# Mutating an antibody Fv against a Fictibacillus sterol carrier protein domain-containing protein

The target is a sterol carrier protein domain-containing protein from Fictibacillus: MARIVDVEGFLKQYPFKAIESPISISVTDEKAEWNNRTYSISQNEIVSKPASEKGMLSMDVQTLTAVLLGSQKPAFLHECGRISGKKEDVLQFEQCITKLPAAFIDFF

The starting Fv, numbered sequentially along each chain, is: VH: EVQLVESGGGLVQPGGSLKLSCAASGFTFNSYSTHWVRQASGKGLEWVGRILSWRLASATAYAASMRGRLTISRDDSKNTAFLQMNSLKSDDTAMYYCVISIGPTSRQWGQGTLVTVSS VL: DIVMTQSPLSLSVTPGEPASISCRSSQSLLFLKKYNFLEWYLQKPGQSPQPLIYLASNRASGVPDRFSGSGSGTDFTLKIIRVEAEDAGTYYCMQSFELPYTFGQGTRLEIK

Predicted starting complex, target first:
Amino acid sequence: MARIVDVEGFLKQYPFKAIESPISISVTDEKAEWNNRTYSISQNEIVSKPASEKGMLSMDVQTLTAVLLGSQKPAFLHECGRISGKKEDVLQFEQCITKLPAAFIDFF
Amino acid sequence: EVQLVESGGGLVQPGGSLKLSCAASGFTFNSYSTHWVRQASGKGLEWVGRILSWRLASATAYAASMRGRLTISRDDSKNTAFLQMNSLKSDDTAMYYCVISIGPTSRQWGQGTLVTVSS
Amino acid sequence: DIVMTQSPLSLSVTPGEPASISCRSSQSLLFLKKYNFLEWYLQKPGQSPQPLIYLASNRASGVPDRFSGSGSGTDFTLKIIRVEAEDAGTYYCMQSFELPYTFGQGTRLEIK
């Protein structure tokens, strides 16, 4: 099963759709402590902050991987309890997700 | 400079197993995905499976026709990827190529290793 | 799976004349309204496939400028301006947009 080992690096290369206002995501990772951070995502900038600065959304690295690689939609994962946050923020996040071509994923 | 050498092909009976290797030299192998593509004699090309880099936990994917009979693995310390094939059938007879990739813009093909499955 | 359909499947060309090979996909290969995940390969007799074109229109390293790729979405073309004897072989298109990667049936180019 795919799993992002370096969340900050992956996010910096990920081709988000147009982002009208910043989205912040707190990520938890039981295996890779360096991923335990809050990431602010804007249109050409990723800012990594301490986990203590809670984001609009919270999810584990497995959930983030499923979203970014297109396996599951954020709205579904929110309904299942895998993403915490306001529904409107989840929908904003979902609108920024692109369907990555398979060959693009080889780059990571 | 960059070289890929497949090995491990040969003659095997139906139901048998074979492990192919793809050894790379001249670069940092751990950053590349490895794909396997096969071609039966006089036929077209068929993608078989791939293994991603360590950055995505070396995740594998397989063609549906091969699911359950293949295992792709890698040993980055040896710059080598492997294709374990089990329960081989006569229609698995083909030239097997490894292809390393960092996306569609940079692909390197090996010369292939022949697998013959014959009773 | 994305079906890739090439035409013609066989082509006989006089040296110095142009050649054109068509490839059509059952789904769009276009990403971000700019990048088409379509590749072209040449397989000369007895050899492994060699890259010719990536992302529909970019020549791979070492490929002569008589080769060009064009098209977008679902319809793609490989052109050879002036065919040379060394261009003989089988040409394949491949989509890399979605797993499994799939190839066209191949186009055999023969020199008259």

All structures and binding effects described here are inferred by computation, not observed in experiments.

1. Heavy L56V, in CDR-H2, is expected to reduce affinity. Leu56 rests against target Ile4, Phe10 and Phe108. Valine keeps Phe10 and picks up Ile105 but loses the others, while heavy Ala57 gains a backbone hydrogen bond with target Arg3. The shorter side chain probably fills this hydrophobic patch less well, and the starting Fv remains the working design.

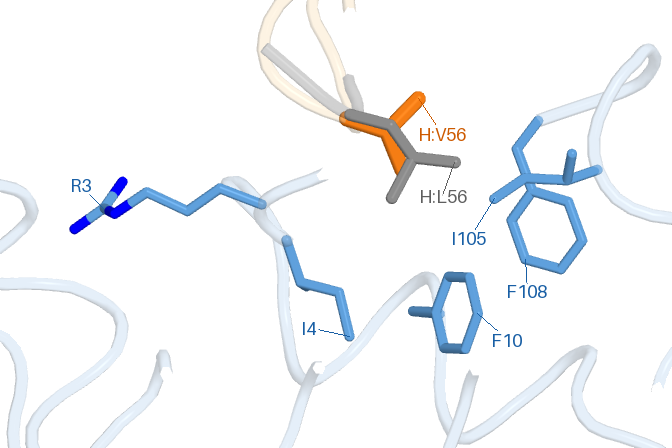
Heavy L56V near target Ile4, Phe10, Ile105 and Phe108, with the old side chain gray, the new one orange and target residues blue. Dashes in these pictures mark polar contacts in a single prediction; the description keeps to bonds found in a majority of the models.

2. Heavy S33V, in CDR-H1, is predicted to be neutral. Ser33 hydrogen-bonds to both the side chain and backbone of target Asp106, whereas valine, lacking a hydroxyl, only lies against it. Those bonds therefore seem dispensable. With no gain, the mutation is not kept.

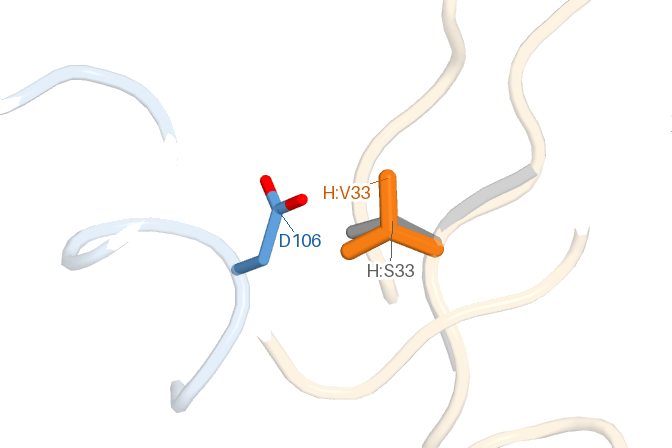
Heavy S33V beside target Asp106.

3. Heavy S33H with light F97V is strongly disfavored by the calculation. Histidine bonds to the backbone of target Asp106 but not its side chain. Heavy Gly103 also gains a backbone bond there, while heavy Ser53, Arg55 and Leu56 lose target Phe108. In CDR-L3, valine preserves Phe97's contact with target Pro101 and its backbone bond with Ala102. Crowding by histidine or valine's smaller surface could be responsible.

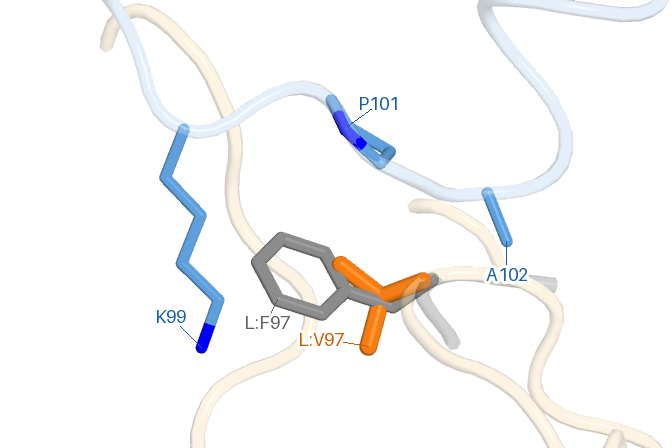
Light F97V with target Lys99, Pro101 and Ala102.

4. Together, heavy L52M and I102F are expected to hurt. In CDR-H2, methionine meets target Ile105 just as leucine does. In CDR-H3, Ile102 grazes target Asp106 and Phe107, and phenylalanine grazes only Phe107. Heavy Leu56 loses target Phe108, which may matter, but neither mutation can be singled out.

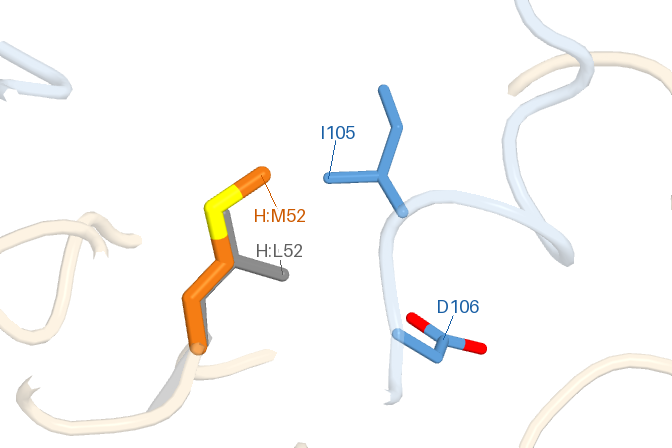
Heavy L52M near target Ile105 and Asp106.

5. Heavy R55F, in CDR-H2, is predicted to be deleterious. Both residues form a backbone hydrogen bond with target Val5 and lean on Phe108, so the contacts do not explain the result.

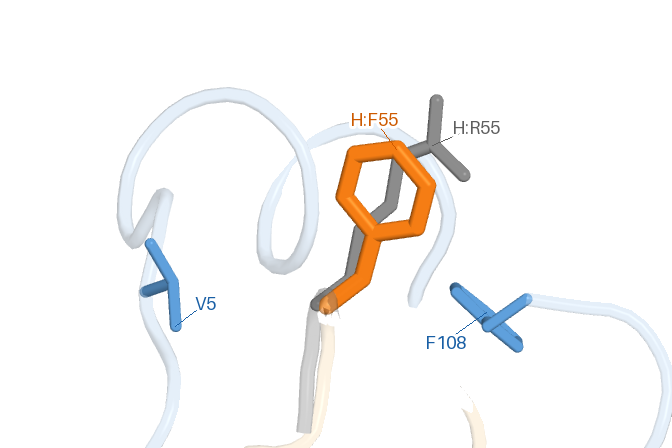
Heavy R55F with target Val5 and Phe108.

6. Combining heavy S33R and light L32D is predicted to be severely damaging. Arginine reaches the backbones of target Asp106 and Phe108, but gives up serine's bond to the Asp106 side chain and forms no salt bridge. In CDR-L1, aspartate loses Leu32's faint contact with target Pro15 and Thr98. Either new charge may be poorly accommodated.

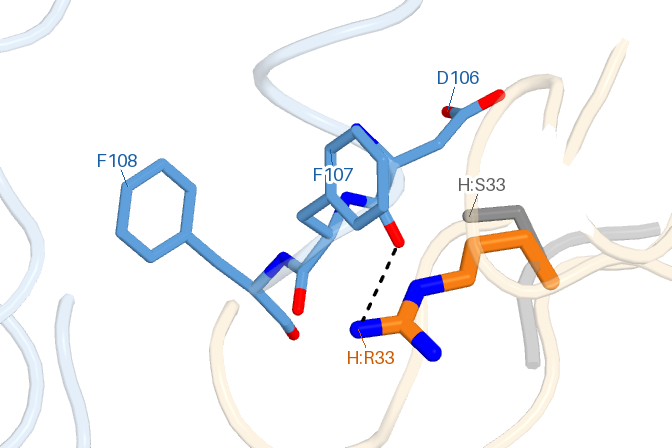
Heavy S33R near target Asp106, Phe107 and Phe108.

7. Heavy S101P paired with light F97W is expected to enhance affinity. In CDR-H3, Ser101 only brushes target Asp106, while proline settles against Asp106 and Phe107 and may stiffen the loop. Tryptophan keeps the contact with target Pro101 and the backbone bond with Ala102, perhaps covering the proline more fully. Their contributions cannot be separated, and both enter the working design.

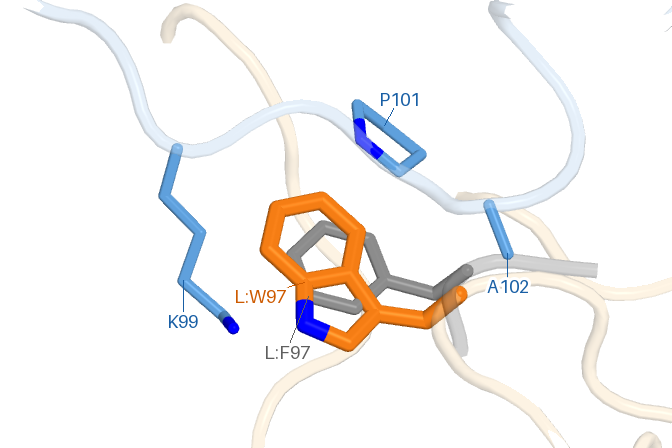
Light F97W with target Lys99, Pro101 and Ala102.

8. Light Y101F, in CDR-L3, is predicted to be beneficial. Tyr101 touches target Ala103 and hydrogen-bonds to its backbone and to Asp106. Phenylalanine gives up those bonds and lies against both Ala102 and Ala103. A buried hydroxyl must shed water, and its bonds here may not repay that cost. The working design takes on this mutation.

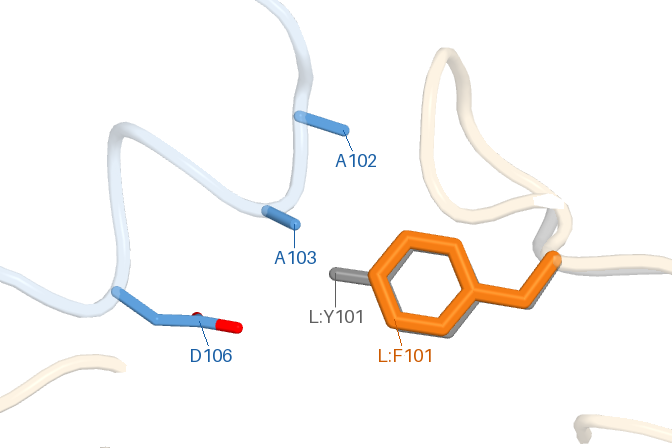
Light Y101F near target Ala102, Ala103 and Asp106.

9. The calculation disfavors heavy L56F with light W97Y. Leu56 now contacts target Ile4 and Phe10, and phenylalanine adds Leu69, Ile105 and Phe108. Tyrosine retains tryptophan's contacts, while light Phe31 loses target Pro15. A wider reach does not guarantee a better fit, although the cost could equally come from the smaller ring at light 97.

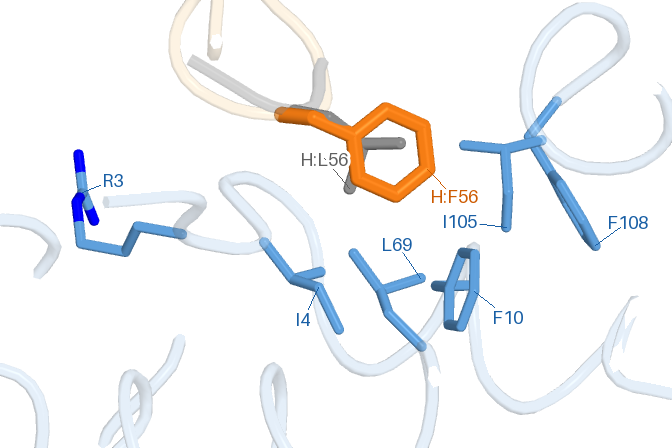
Heavy L56F among target Ile4, Phe10, Leu69, Ile105 and Phe108.

10. Heavy L56K is expected to reduce affinity sharply. Lysine abandons target Ile4 and Phe10 to lie along Ile105 and Phe108, hydrogen-bonding to their backbones. Heavy Arg55 loses target Phe108, and heavy Pro104 gains Phe107. Polar bonds appear to be a poor exchange for leucine's hydrophobic fit.

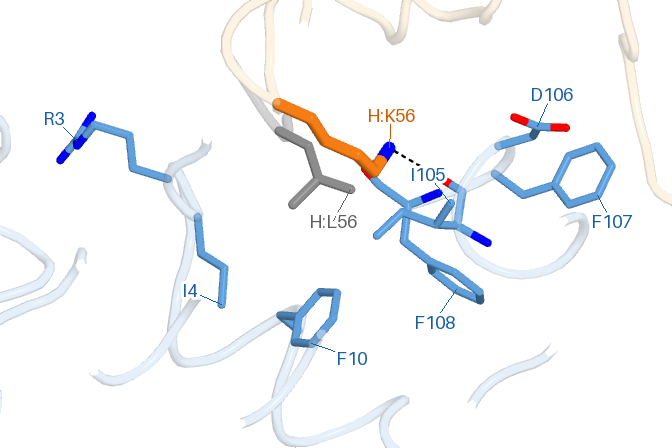
Heavy L56K near target Ile4, Phe10, Ile105 and Phe108.

11. Light A60R, in CDR-L2, is predicted to be tolerated, with no gain. Neither residue makes lasting contact with the target, which probably explains the indifference. Elsewhere, heavy Pro104 gains target Phe107, light Phe31 loses Pro15, and a salt bridge between heavy Arg107 and target Asp106 disappears. The working design keeps alanine.

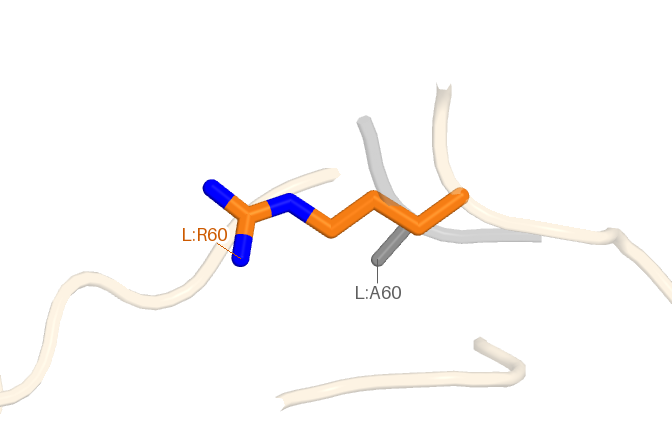
Light A60R, with no target residue close enough to draw.

12. Heavy R55G plus light F31L is expected to hurt badly. Glycine keeps the backbone bond with target Val5 but has no side chain to meet Phe108. In CDR-L1, Phe31 spans target Pro15, Thr98, Pro101 and Phe104, whereas leucine reaches only Pro101. Both mutations remove contact surface, and new links from heavy Ser53, heavy Leu56 and light Trp97 to target Phe108, Ile105 and Lys99, respectively, apparently cannot compensate.

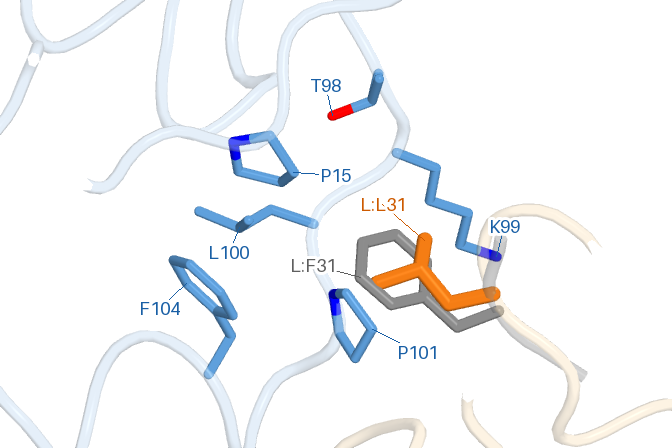
Light F31L near target Pro15, Thr98, Pro101 and Phe104.

13. Heavy S53L with heavy G103I is predicted to be damaging. In CDR-H2, leucine firms up serine's glancing contact with target Phe108. In CDR-H3, isoleucine merely skims target Phe107, as glycine does. The contacts reveal no cause, though a branched residue may restrict a loop shape that glycine allows.

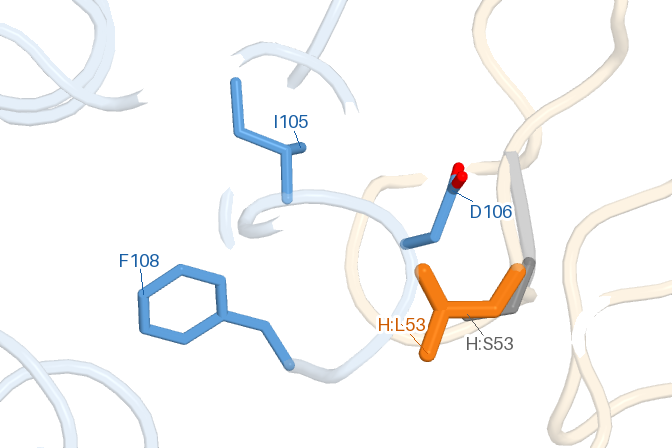
Heavy S53L near target Ile105, Asp106 and Phe108.

14. Heavy L52Y is predicted to be advantageous. Like leucine, tyrosine sits against target Ile105. Meanwhile, target Asp106 loses its close packing with heavy His35 and its salt bridge with heavy Arg107, and light Phe31 loses target Pro15. These changes do not explain the gain, but a broad ring may cover Ile105 better than leucine or methionine. Tyr52 joins the working design.

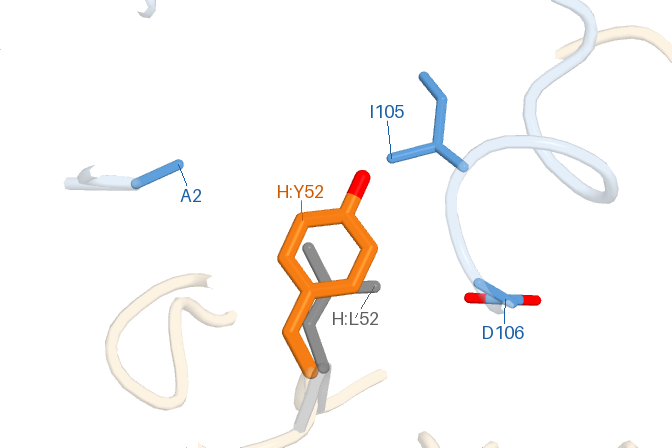
Heavy L52Y with target Ala2, Ile105 and Asp106.

15. Heavy R55Y and P101L together are strongly disfavored by the calculation. Tyrosine keeps arginine's contacts, touches target Asp6 and hydrogen-bonds to the Phe10 backbone. Leucine holds target Phe107 but loses Asp106. Losing proline's rigidity may be costly, though the result for R55F also casts suspicion on an aromatic residue at heavy 55.

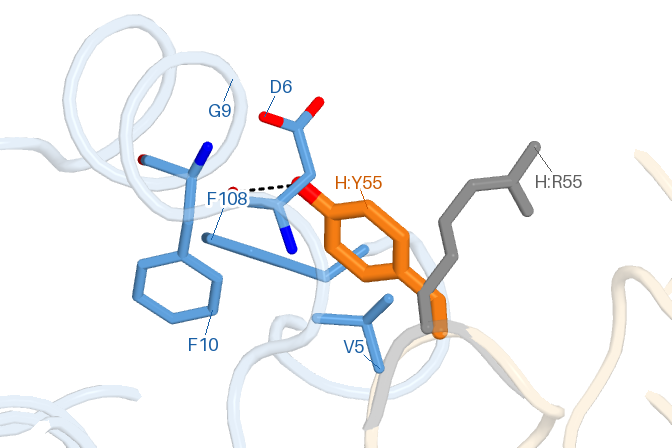
Heavy R55Y near target Val5, Asp6, Phe10 and Phe108.

16. Heavy A57T with light W97S is predicted to be highly deleterious. In CDR-H2, Ala57 is only loosely near target Arg3 and Val5, while threonine forms a backbone bond with Arg3. Serine keeps the backbone bond with target Ala102 but loses Pro101. Heavy Leu56 gains target Leu69, and salt bridges join heavy Arg107 to target Asp106 and light Glu98 to target Lys99. Uncovering target Pro101 plausibly outweighs these gains, although neither mutation is tested alone.

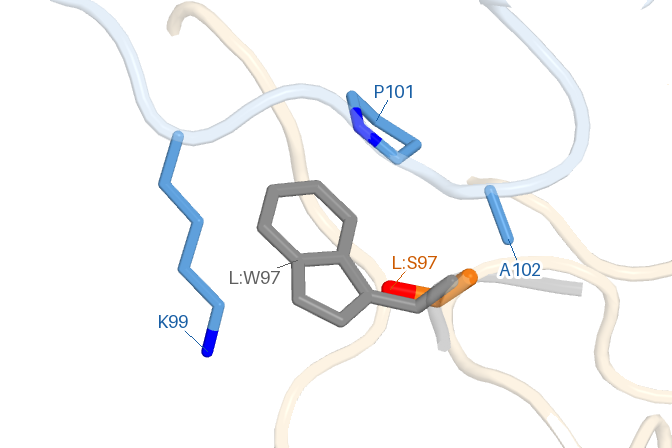
Light W97S with target Lys99, Pro101 and Ala102.

The best design overall is mutant 14, carrying heavy L52Y and S101P and light F97W and Y101F. It is strongly favored over the starting Fv by the calculation, and its interface is predicted with confidence.

Its sequence is: VH: EVQLVESGGGLVQPGGSLKLSCAASGFTFNSYSTHWVRQASGKGLEWVGRIYSWRLASATAYAASMRGRLTISRDDSKNTAFLQMNSLKSDDTAMYYCVIPIGPTSRQWGQGTLVTVSS VL: DIVMTQSPLSLSVTPGEPASISCRSSQSLLFLKKYNFLEWYLQKPGQSPQPLIYLASNRASGVPDRFSGSGSGTDFTLKIIRVEAEDAGTYYCMQSWELPFTFGQGTRLEIK

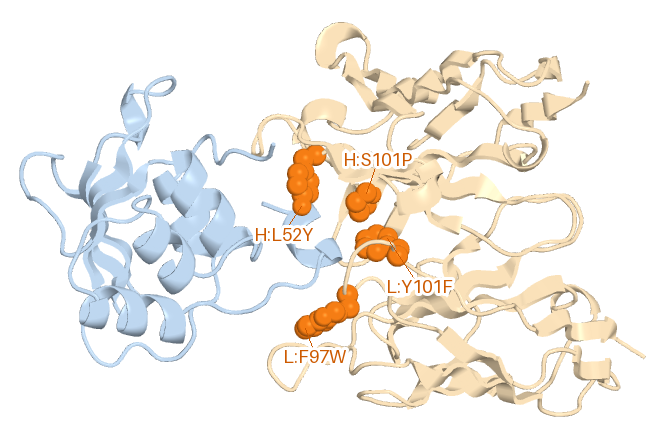
The final complex, with the target pale blue, the binder pale orange and side chains that differ from the start as orange spheres.

The predictions favor a binder that covers the target's C-terminal helix and the loop before it with nonpolar rings. Light Phe31, Phe37 and Trp97 surround target Pro101, light Phe101 covers target Ala102 and Ala103, and heavy Tyr52 meets target Ile105. Heavy Pro101 and Pro104 lie against target Phe107. The clearest evidence is for phenylalanine at light 101 and tyrosine at heavy 52, each tested alone.

Near the target's N-terminus, the calculation prefers a medium-sized hydrophobic leucine at heavy 56, against target Ile4, and arginine at heavy 55, against target Phe108. Backbone bonds from heavy 55, light 96 and light 97 hold target Val5, Ala103 and Ala102, respectively. Heavy Ser33 and His35 hydrogen-bond to target Asp106, though valine is tolerated at heavy 33.

The predictions argue against shortening or charging heavy 56 and against an aromatic ring at heavy 55. Less certainly, because the mutations come in pairs, they discourage bulky residues at heavy 33 and smaller ones at light 31 or 97. Extra hydrogen bonds and salt bridges do not by themselves improve predicted affinity, and a close nonpolar fit appears to matter more.